User: Which part of the nuclease from Thalassospira does this nanobody cover, and what does that surface offer a binder? I have these two sequences, each numbered sequentially along its own chain.
Target, possibly one domain of the full protein: MNKGVRRSNPEEIIHRSVVQYLNCVLPAGVIFFHPANGGVRSKAEGGIFKALGVKAGTPDLVFILPGGRTAFAEIKGPNGSLSKTQKMFRDDALALGCAWVEVRSIDDMKDALTEWGILQ
Starting nanobody: QVQLVETGGGLVQAGGSLRLSCAASGNVDDDWLMGWFRQAPGKQRELVAAILIVGTPVYADSVKGRFTISRDNTKGSVYLQMNSLKPEDTAVYYCAAQEDTLGGNPEWYWGRGTQVTVSS

Backbone model:
């Protein structure tokens, strides 16, 4: 089997496929990126990342859309659920007028892009 | 270095069928994106169909149900079966490949393109 695919968990596979999809369909002028939050390896490492501004609950993908609009996508495997910090981030982002979506498939991402006016 | 060569384009009457083939030279891994884009005169290049990680196919809405993408990983080839062709499908069709991201911006590889013309 594919060495990378075989060793990845289902959520990582969905994440990688969504990035591949976005690279295929996003029009010019849309920016997206994955915040490099990394897993906490030790208490000391976690403290350094927090001091540098890493925020718990930040979604897997951040979008900068035309007009300066901000949108977020949280990638979840088939049985994944939102953590407390992810729910808090979602609620705060929505209150600020950002878009926020949970994505479990390519179709979920396509639907979100359509709702955001990026795809027809 | 990866080189992509398209074959199978041509002139066909509306309602007809064509099959495009794309052969890759070089090391194209199974988890690379491979697919087809097209560009009609005066329009931007757009996704037609792609095969993503784990073999997941994606299609533009305008071709869904009419076109079928397939991939032969043993040959490093990707195919596009185009049925029920319409004059709107007239374009130069490009094979494309993109390495799965390994810690940077992935490079796109493009074929030279093959003309598909659908007459009414």
């Amino acid at each position: 089997m594919n060495k990378g695919v075989r060793r990845s968990n289902p959520e990582e596979i969905i994440h990688r496929s969504v990035v591949q999809y976005l690279n295929c369909v996003l029009p010019a002028g849309v920016i997206f990126f994955h915040p490099a939050n990394g897993g906490v390896r030790s208490k000391a490492e976690g403290g350094i990342f927090k001091a540098l501004g890493v925020k718990a609950g930040t979604p897997d993908l951040v979008f900068i859309l035309p007009g300066g609009r901000t949108a977020f996508a949280e990638i979840k495997g088939p049985n994944g659920s939102l953590s407390k910090t992810q729910k808090m981030f979602r609620d705060d982002a929505l209150a600020l007028g950002c878009a926020w979506v949970e994505v479990r498939s390519i179709d979920d991402m396509k639907d979100a892009l359509t709702e955001w006016g990026i795809l027809q | 270095q990866v080189q992509l060569v398209e074959t199978g384009g041509g002139l066909v009457q509306a309602g007809g069928s064509l099959r495009l083939s794309c052969a890759a030279s070089g090391n194209v891994d199974d988890d690379w994106l491979m697919g087809w884009f097209r560009q009609a005169p005066g329009k931007q290049r757009e996704l037609v169909a792609a095969i993503l990680i784990v073999g997941t196919p994606v299609y533009a809405d305008s071709v869904k149900g009419r076109f079928t993408i397939s991939r032969d990983n043993t040959k490093g080839s990707v195919y596009l079966q185009m049925n029920s062709l319409k004059p709107e499908d007239t374009a130069v069709y490009y094979c494309a490949a993109q390495e799965d991201t390994l810690g940077g911006n992935p490079e796109w590889y493009w074929g030279r393109g093959t003309q598909v013309t659908v007459s009414s």

Reply: It covers a mostly helical patch that mixes charge, polarity and grease. The target's Arg16 and Lys110 bring positive charge, Gln20 and Asn23 are polar, and Ile13, Tyr21, Cys24 and Ile106 offer apolar or aromatic surface. Every structure and every verdict on binding here is computed, and none has been tested by measurement.

In the starting model, the binder's Asp31 (CDR1) and Asp100 (CDR3) form salt bridges with Arg16, and Asp61 (framework) forms one with Lys110. The binder's Lys64 lies near Lys110 too, an unhelpful pairing of like charges. Leu33, Phe37, Leu47, Leu52, Ile53, Val54 and Val58 supply apolar contacts, while Gln98 and Trp108 in CDR3 meet Asn23. This design is the first current lead.

User: Start with p.Leu33Phe in CDR1. Leu33 rests against the target's Gln20 and Cys24. What does a larger, aromatic side chain do there?

Reply: The mutant scores far below the current lead, which stays unchanged. The model no longer gives a dependable placement of Phe33 on the target, so there are no new contacts to interpret. A plausible reason is size: phenylalanine is bulkier than leucine, and this spot may lack room for it.

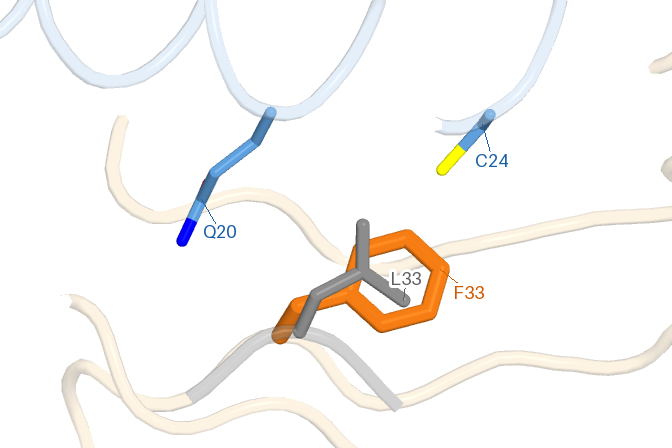
Close-up of p.Leu33Phe, with the old side chain in gray, the new one in orange and the target's Gln20 and Cys24 in blue. Here and below, any dashes link polar atoms that lie close in one sampled model; the text counts only contacts that most of the models share.

User: Now a double mutant, p.Asp31Ser with p.Leu33Tyr. Asp31 has its salt bridge with Arg16 and a hydrogen bond from its backbone to Gln20; Leu33 still touches Gln20 and Cys24. How does the pair fare?

Reply: By the score it is far inferior, and neither mutation is kept. Neither Ser31 nor Tyr33 has a reliable modelled position against the target. Serine carries no charge to pair with Arg16, and tyrosine is larger than leucine, so either change could contribute. The pair alone cannot divide the blame.

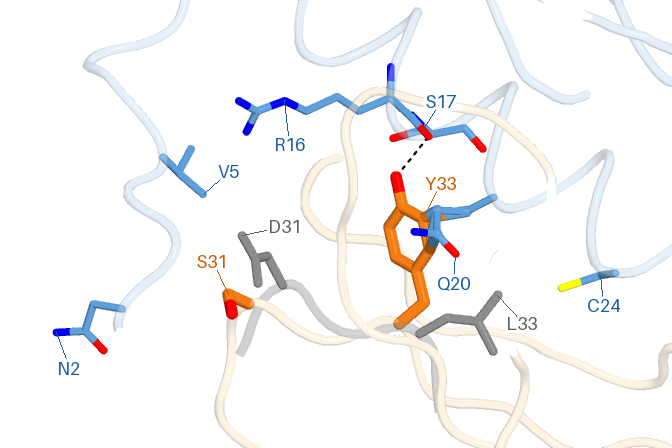
Close-up of p.Asp31Ser and p.Leu33Tyr, with the target's Asn2, Val5, Arg16, Ser17, Gln20 and Cys24 drawn.

User: Next is p.Ala50Ile, at the edge of CDR2. Ala50 makes only slight contact with Cys24. Does more apolar bulk help?

Reply: No, this mutation is predicted to diminish binding by a large margin, so Ala50 remains. Ile50 cannot be placed with confidence at the interface. Isoleucine is much larger than alanine, and crowding close to Cys24 is the likeliest explanation, though the model shows no settled contact that would prove it.

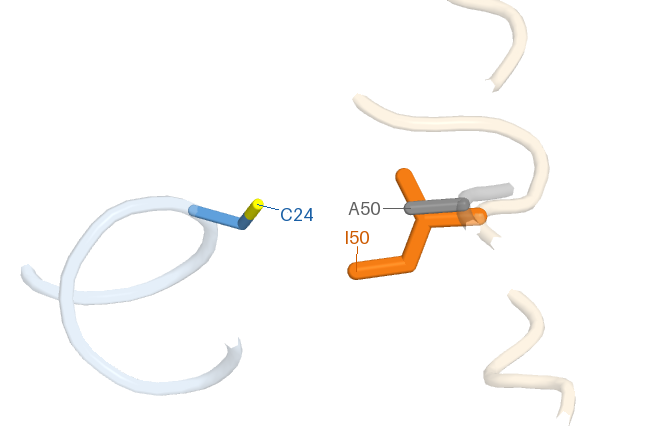
Close-up of p.Ala50Ile beside the target's Cys24.

User: In CDR3, take p.Trp108Gln. Trp108 lies against the target's Asn23. Can glutamine, a polar side chain, do the job beside a polar neighbour?

Reply: The mutant scores plainly below the current lead, and Trp108 stays. Gln108 only grazes Asn23, and the whole binder shifts in the model. Gly103 gains a backbone hydrogen bond to Asn23 and Pro106 now rests on that residue, but Leu52 loses Tyr21. Probably the broad aromatic surface of tryptophan matters more here than polarity, and the new contacts don't make up for it.

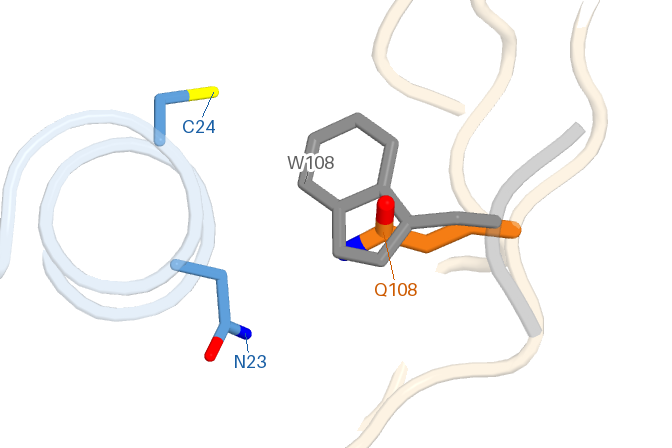
Close-up of p.Trp108Gln with the target's Asn23 and Cys24.

User: Back to CDR2 with p.Thr56Ile. Thr56 makes a marginal contact with Ile106. What follows when its hydroxyl gives way to a purely apolar side chain?

Reply: This mutant is superior by the score, a plain gain, and p.Thr56Ile is carried forward. Ile56 makes light contact with both Ser17 and Ile106. The likely benefit is greater apolar surface near the target's Ile106, although the contacts remain modest.

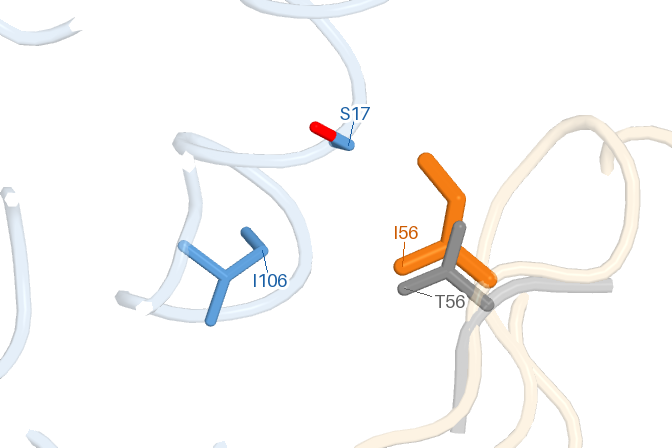
Close-up of p.Thr56Ile with the target's Ser17 and Ile106.

User: The same position then takes p.Ile56Val. Ile56 lightly meets Ser17 and Ile106, and valine is also apolar but slightly smaller. Is that enough?

Reply: It is not: the mutant is inferior by the score, plainly so, and Ile56 stays in the current lead. Val56 has no lasting contact with the target. Having one carbon fewer, valine probably falls short of the surface that isoleucine can touch.

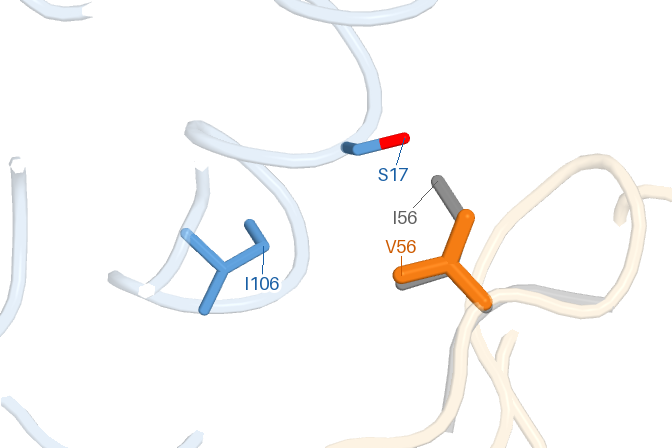
Close-up of p.Ile56Val with the target's Ser17 and Ile106.

User: Consider p.Ile53Ser, also in CDR2. Ile53 sits against Arg16 and Ser17, and its backbone hydrogen-bonds to Gln20. What happens with a small, polar side chain?

Reply: Binding is predicted to diminish greatly, so the mutation is dropped. Ser53 keeps the backbone hydrogen bond and adds another hydrogen bond to Gln20, yet its apolar contacts vanish. The pose also moves: Asp31 loses both its salt bridge with Arg16 and its backbone bond to Gln20, and Leu52 loses Tyr21. Serine probably offers too little surface to hold this region in place.

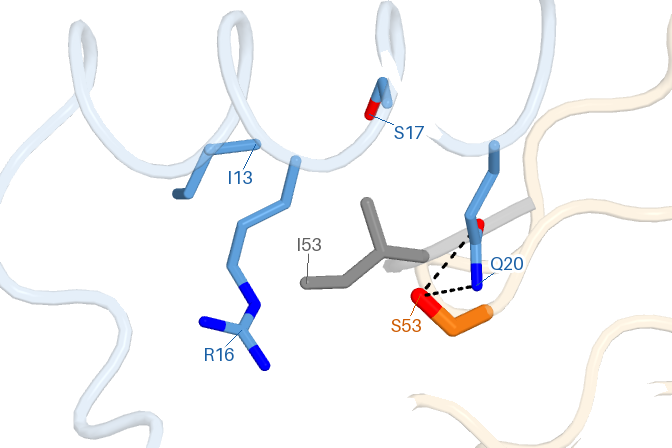
Close-up of p.Ile53Ser with the target's Ile13, Arg16, Ser17 and Gln20.

User: Here is another pair, p.Leu33Ala with p.Gln98Leu. Leu33 touches Gln20 and Cys24, while Gln98 in CDR3 both hydrogen-bonds to Asn23 and lies against it. One side chain shrinks and the other trades polarity for grease. Which way does it go?

Reply: The double mutant scores above the current lead by a plain margin, and both mutations are carried forward. Ala33 still touches Gln20 but leaves Cys24; Leu98 stays against Asn23 without the hydrogen bond. Ile53 also gains contact with Gln20. Perhaps the smaller residue 33 relieves crowding while Leu98 supplies apolar surface, but neither mutation is tested alone, so the credit is shared.

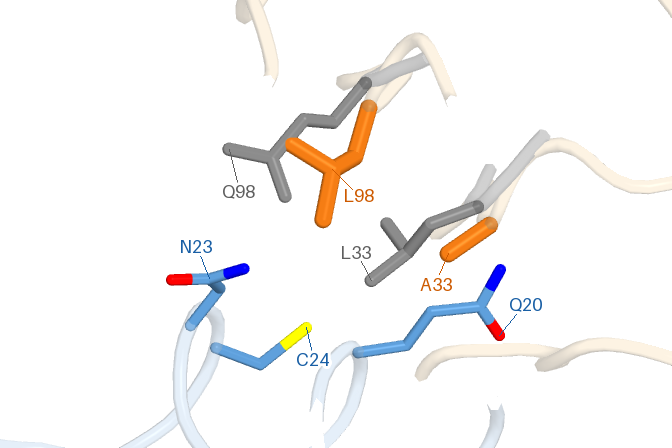
Close-up of p.Leu33Ala and p.Gln98Leu with the target's Gln20, Asn23 and Cys24.

User: What about p.Val58Ile, at the end of CDR2? Val58 contacts Tyr21 and Ile106, and isoleucine adds just one carbon.

Reply: The mutant scores level with the current lead, so Val58 stays. Ile58 keeps Tyr21 and picks up Cys24, but loses Ile106. One apolar contact seems to be exchanged for another, which would fit the lack of any clear change.

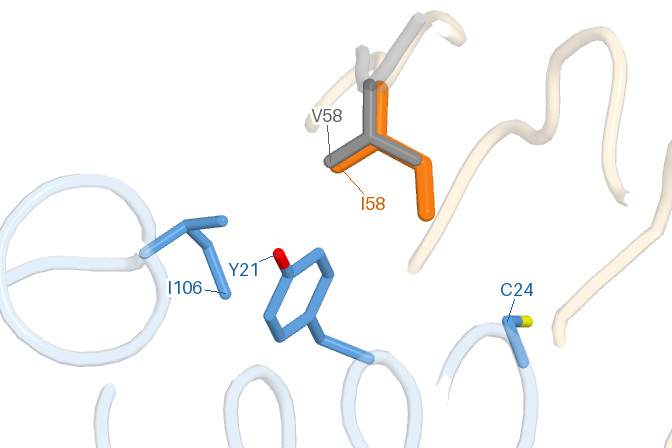
Close-up of p.Val58Ile with the target's Tyr21, Cys24 and Ile106.

User: Now p.Asp31Pro together with p.Leu98Gln. Asp31 has its salt bridge with Arg16 and backbone hydrogen bond to Gln20, and Leu98 rests on Asn23. Does the pair hold up?

Reply: It scores far below, and the current lead keeps Asp31 and Leu98. Neither new residue has a trustworthy position at the interface. Proline has no charge for Arg16 and also restricts the backbone, so p.Asp31Pro is a credible source of trouble. Still, the two mutations arrive together, and the share due to Gln98 is unknown.

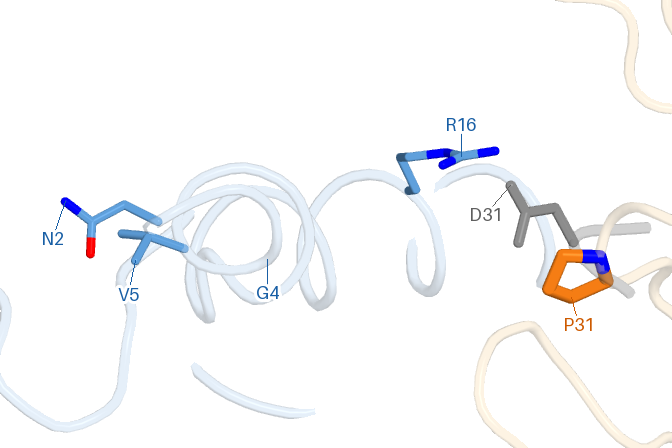
Close-up of p.Asp31Pro with the target's Asn2, Gly4, Val5 and Arg16.

User: Try p.Asp30His with p.Val58Phe. Asp30, in CDR1, makes faint contact with the target's Met1 and Asn2; Val58 contacts Tyr21 and Ile106. Can a ring at position 58 use that surface?

Reply: It does reach more of it, yet the double mutant is far inferior by the score and is not kept. Phe58 touches Tyr21, Ile106 and Lys110, while His30 has no persistent contact and Trp108 loses Asn23. Phenylalanine's bulk may disturb the fit elsewhere, but the effect of p.Asp30His cannot be separated out.

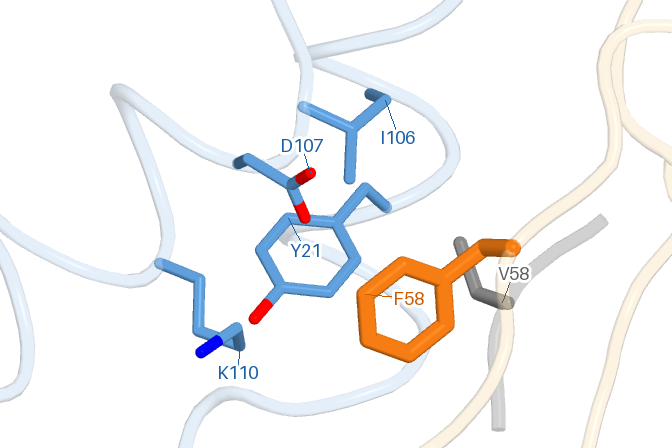
Close-up of p.Val58Phe with the target's Tyr21, Ile106, Asp107 and Lys110.

User: Next comes p.Val54Gly in CDR2. Val54 lies against the target's Ile13, and glycine has no side chain beyond a hydrogen. What is the verdict?

Reply: This mutant is predicted to boost binding, a plain improvement, and p.Val54Gly joins the current lead. Gly54 has only a slight touch on Ile13. The contacts don't explain the gain, since an apolar contact is weakened. Glycine's small size or flexibility may let the loop sit better, but that is a guess.

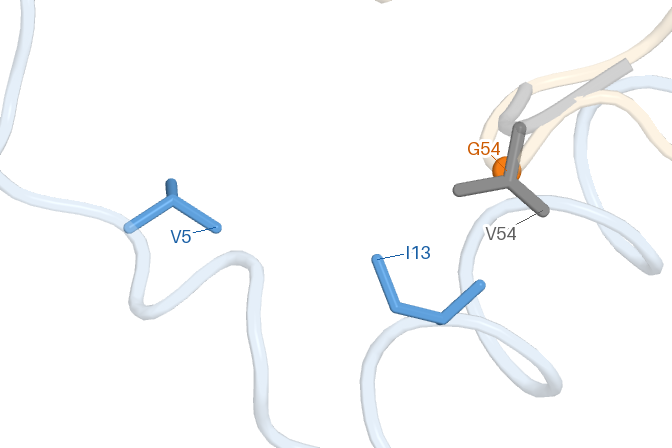
Close-up of p.Val54Gly with the target's Val5 and Ile13.

User: Then p.Pro57Ile, a little further along CDR2. Pro57 has no stable contact with the target. Does isoleucine find one?

Reply: It doesn't, and the score is essentially unchanged, so Pro57 stays. The framework residue Leu47 does gain a contact with the target's Val25. That extra apolar touch is apparently too small to matter.

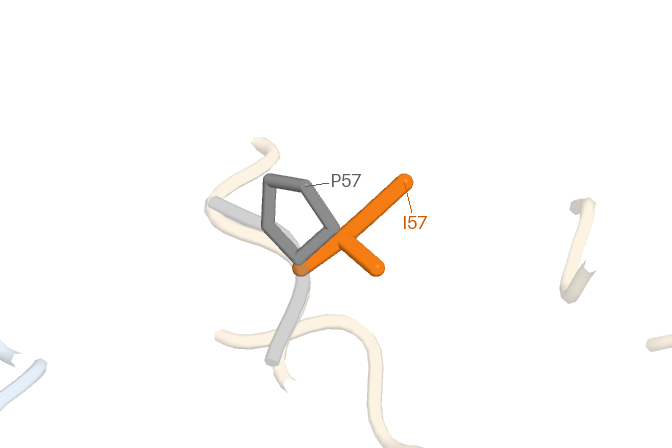
Close-up of p.Pro57Ile, with no target residue near enough to be drawn.

User: How about p.Asn105Gly in CDR3? Asn105 also lacks any stable target contact.

Reply: The mutant and the current lead are about equal by the score, and Asn105 remains. Gly105 makes no steady contact either. With nothing at the interface gained or lost, a flat result is unsurprising.

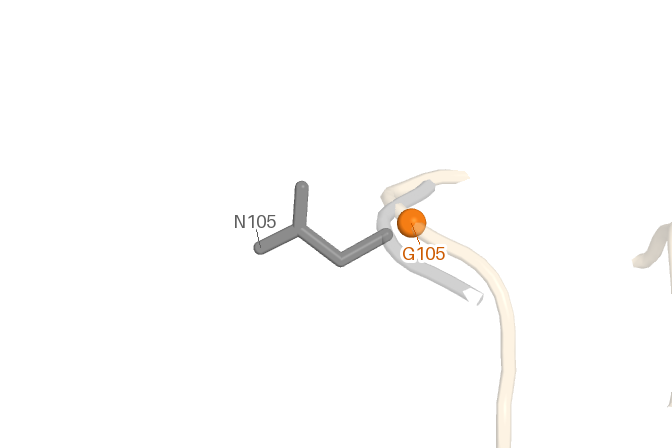
Close-up of p.Asn105Gly, with no target residue near enough to be drawn.

User: And p.Pro57Ile combined with p.Asn105Gly? Neither original residue holds the target. Do the two add up to anything?

Reply: Nothing distinguishable: the pair scores about level, and neither mutation is adopted. Ile57 and Gly105 both stay free of lasting target contact, while Leu47 again reaches Val25. Together they behave much as each does alone, consistent with positions that have little direct part in binding.

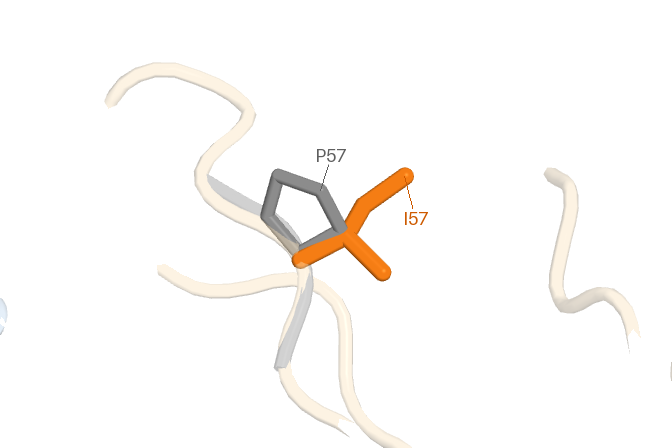
Close-up of p.Pro57Ile from the double mutant with p.Asn105Gly, with no target residue near enough to be drawn.

User: Take p.Asp31Tyr with p.Pro106Lys. Asp31 pairs with Arg16 and hydrogen-bonds through its backbone to Gln20; Pro106, in CDR3, rests on Asn23. What becomes of these contacts?

Reply: The double mutant is predicted to diminish binding severely, and the current lead is retained. Tyr31 keeps the backbone hydrogen bond but not the salt bridge, and Lys106 merely brushes Asn23. Asp100 gains a packing contact with Arg16, which evidently doesn't compensate. Losing a negative charge beside Arg16 is a likely factor, but the lysine may also contribute.

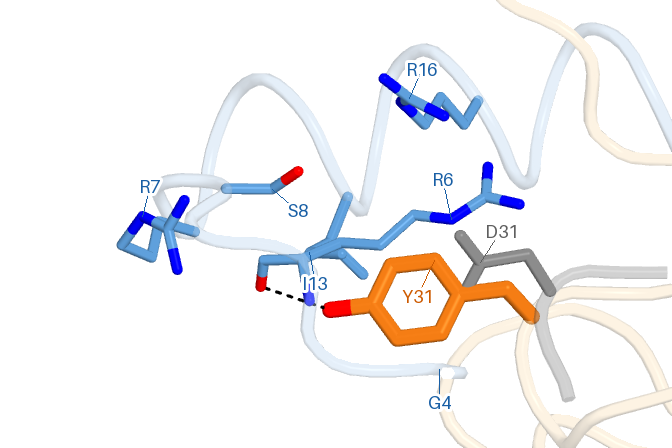
Close-up of p.Asp31Tyr with the target's Gly4, Arg6, Arg7, Ser8, Ile13 and Arg16.

User: What of p.Val28Ile in CDR1? Val28 has no consistent contact with the target.

Reply: The score barely distinguishes it from the current lead, so Val28 stays. Ile28 makes no lasting contact, though Leu47 gains Val25. This small apolar swap away from the interface probably leaves the main interactions as they are.

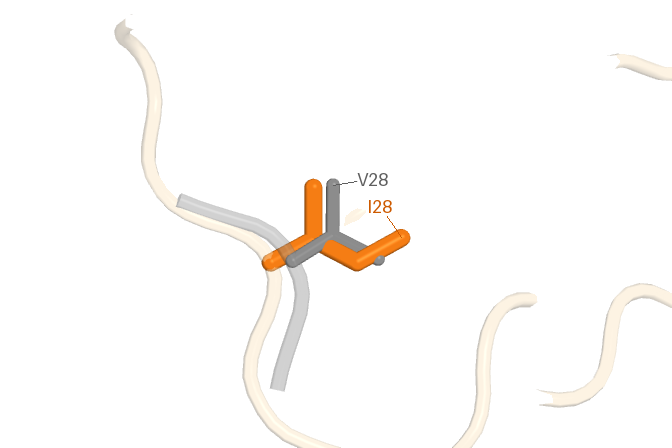
Close-up of p.Val28Ile, with no target residue near enough to be drawn.

User: Position 53 now takes p.Ile53Tyr. Ile53 contacts Ile13, Arg16, Ser17 and Gln20, with its backbone hydrogen bond to Gln20. Can a large aromatic residue replace it?

Reply: It can, with no clear gain or loss: the score is about the same, and Ile53 is kept. Tyr53 touches Arg6, Ile13, Arg16 and Ser17, hydrogen-bonds to Arg16 and retains the backbone bond to Gln20. Asp31 adds a salt bridge with Arg6, and Leu47 meets Val25. Tyrosine probably preserves enough surface to stand in for isoleucine, but the longer contact list brings no clear predicted advantage.

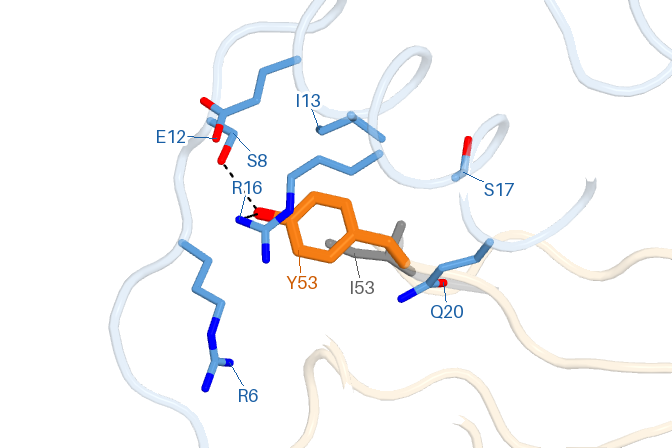
Close-up of p.Ile53Tyr with the target's Arg6, Ser8, Glu12, Ile13, Arg16, Ser17 and Gln20.

User: Finally, p.Asp29Glu in CDR1. Asp29 has no steady target contact, and glutamate keeps the negative charge on a longer side chain. Does the extra reach count?

Reply: Not detectably. The mutant scores on a par with the current lead, which keeps Asp29. Glu29 finds no steady contact either, so the added length seems to bring nothing to the interface.

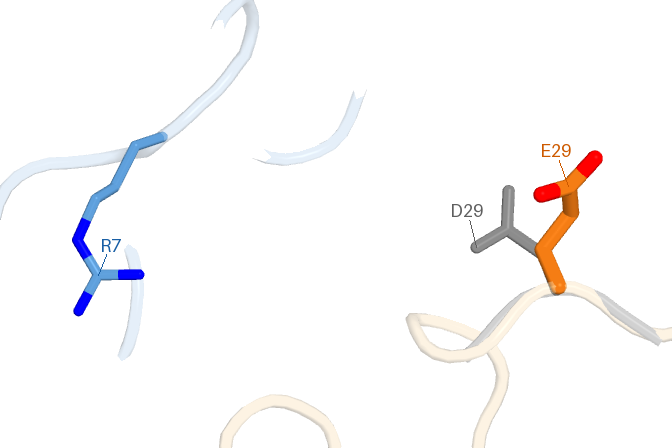
Close-up of p.Asp29Glu near the target's Arg7.

User: Which design stands at the end, and what separates it from the starting one?

Reply: The best design carries p.Leu33Ala, p.Val54Gly, p.Thr56Ile and p.Gln98Leu, and it scores far above the start. Its modelled interface is confident, though actual binding remains unknown.
Final nanobody: QVQLVETGGGLVQAGGSLRLSCAASGNVDDDWAMGWFRQAPGKQRELVAAILIGGIPVYADSVKGRFTISRDNTKGSVYLQMNSLKPEDTAVYYCAALEDTLGGNPEWYWGRGTQVTVSS

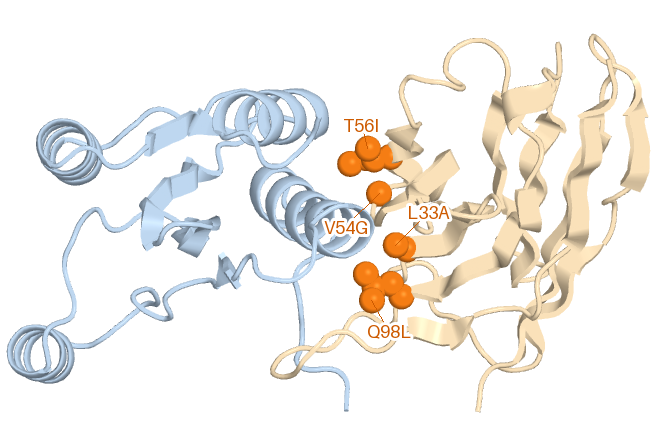
The whole final complex, with the target in pale blue, the binder in pale orange and the side chains that differ from the start as orange spheres.

User: So what does this target want from a binder?

Reply: The predictions favor negative charge facing Arg16. Asp31 and Asp100 provide it, and all three replacements of Asp31 score far worse, though each comes with a second mutation. Asp100 itself is never varied. Nor is Asp61, whose salt bridge with Lys110 makes sense to keep; Lys64 adds an unhelpful like charge nearby.

Around Ile13, Arg16, Ser17 and Gln20, position 53 needs a side chain with substantial surface. Isoleucine and tyrosine score alike, while serine fails despite its hydrogen bonds. At position 56, isoleucine is favored over threonine and valine. Position 58 accepts valine or isoleucine; phenylalanine is doubtful, having been tried only alongside p.Asp30His.

Near Gln20 and Cys24, keep things small. Alanine at 50 is favored over isoleucine, and alanine at 33 belongs to a successful pair, whereas the aromatic replacements there do badly. Beside Asn23, Trp108 is worth keeping, and Leu98 looks suitable, though its own contribution is unproven. Glycine at 54 is favored for reasons the contacts leave open.

What to avoid, then, is bulk at 33 and 50, loss of charge at 31, and a small polar residue at 53. Changes at 28, 29, 57 and 105, away from steady contact, offer little by these predictions. A longer list of contacts is not, by itself, a better design.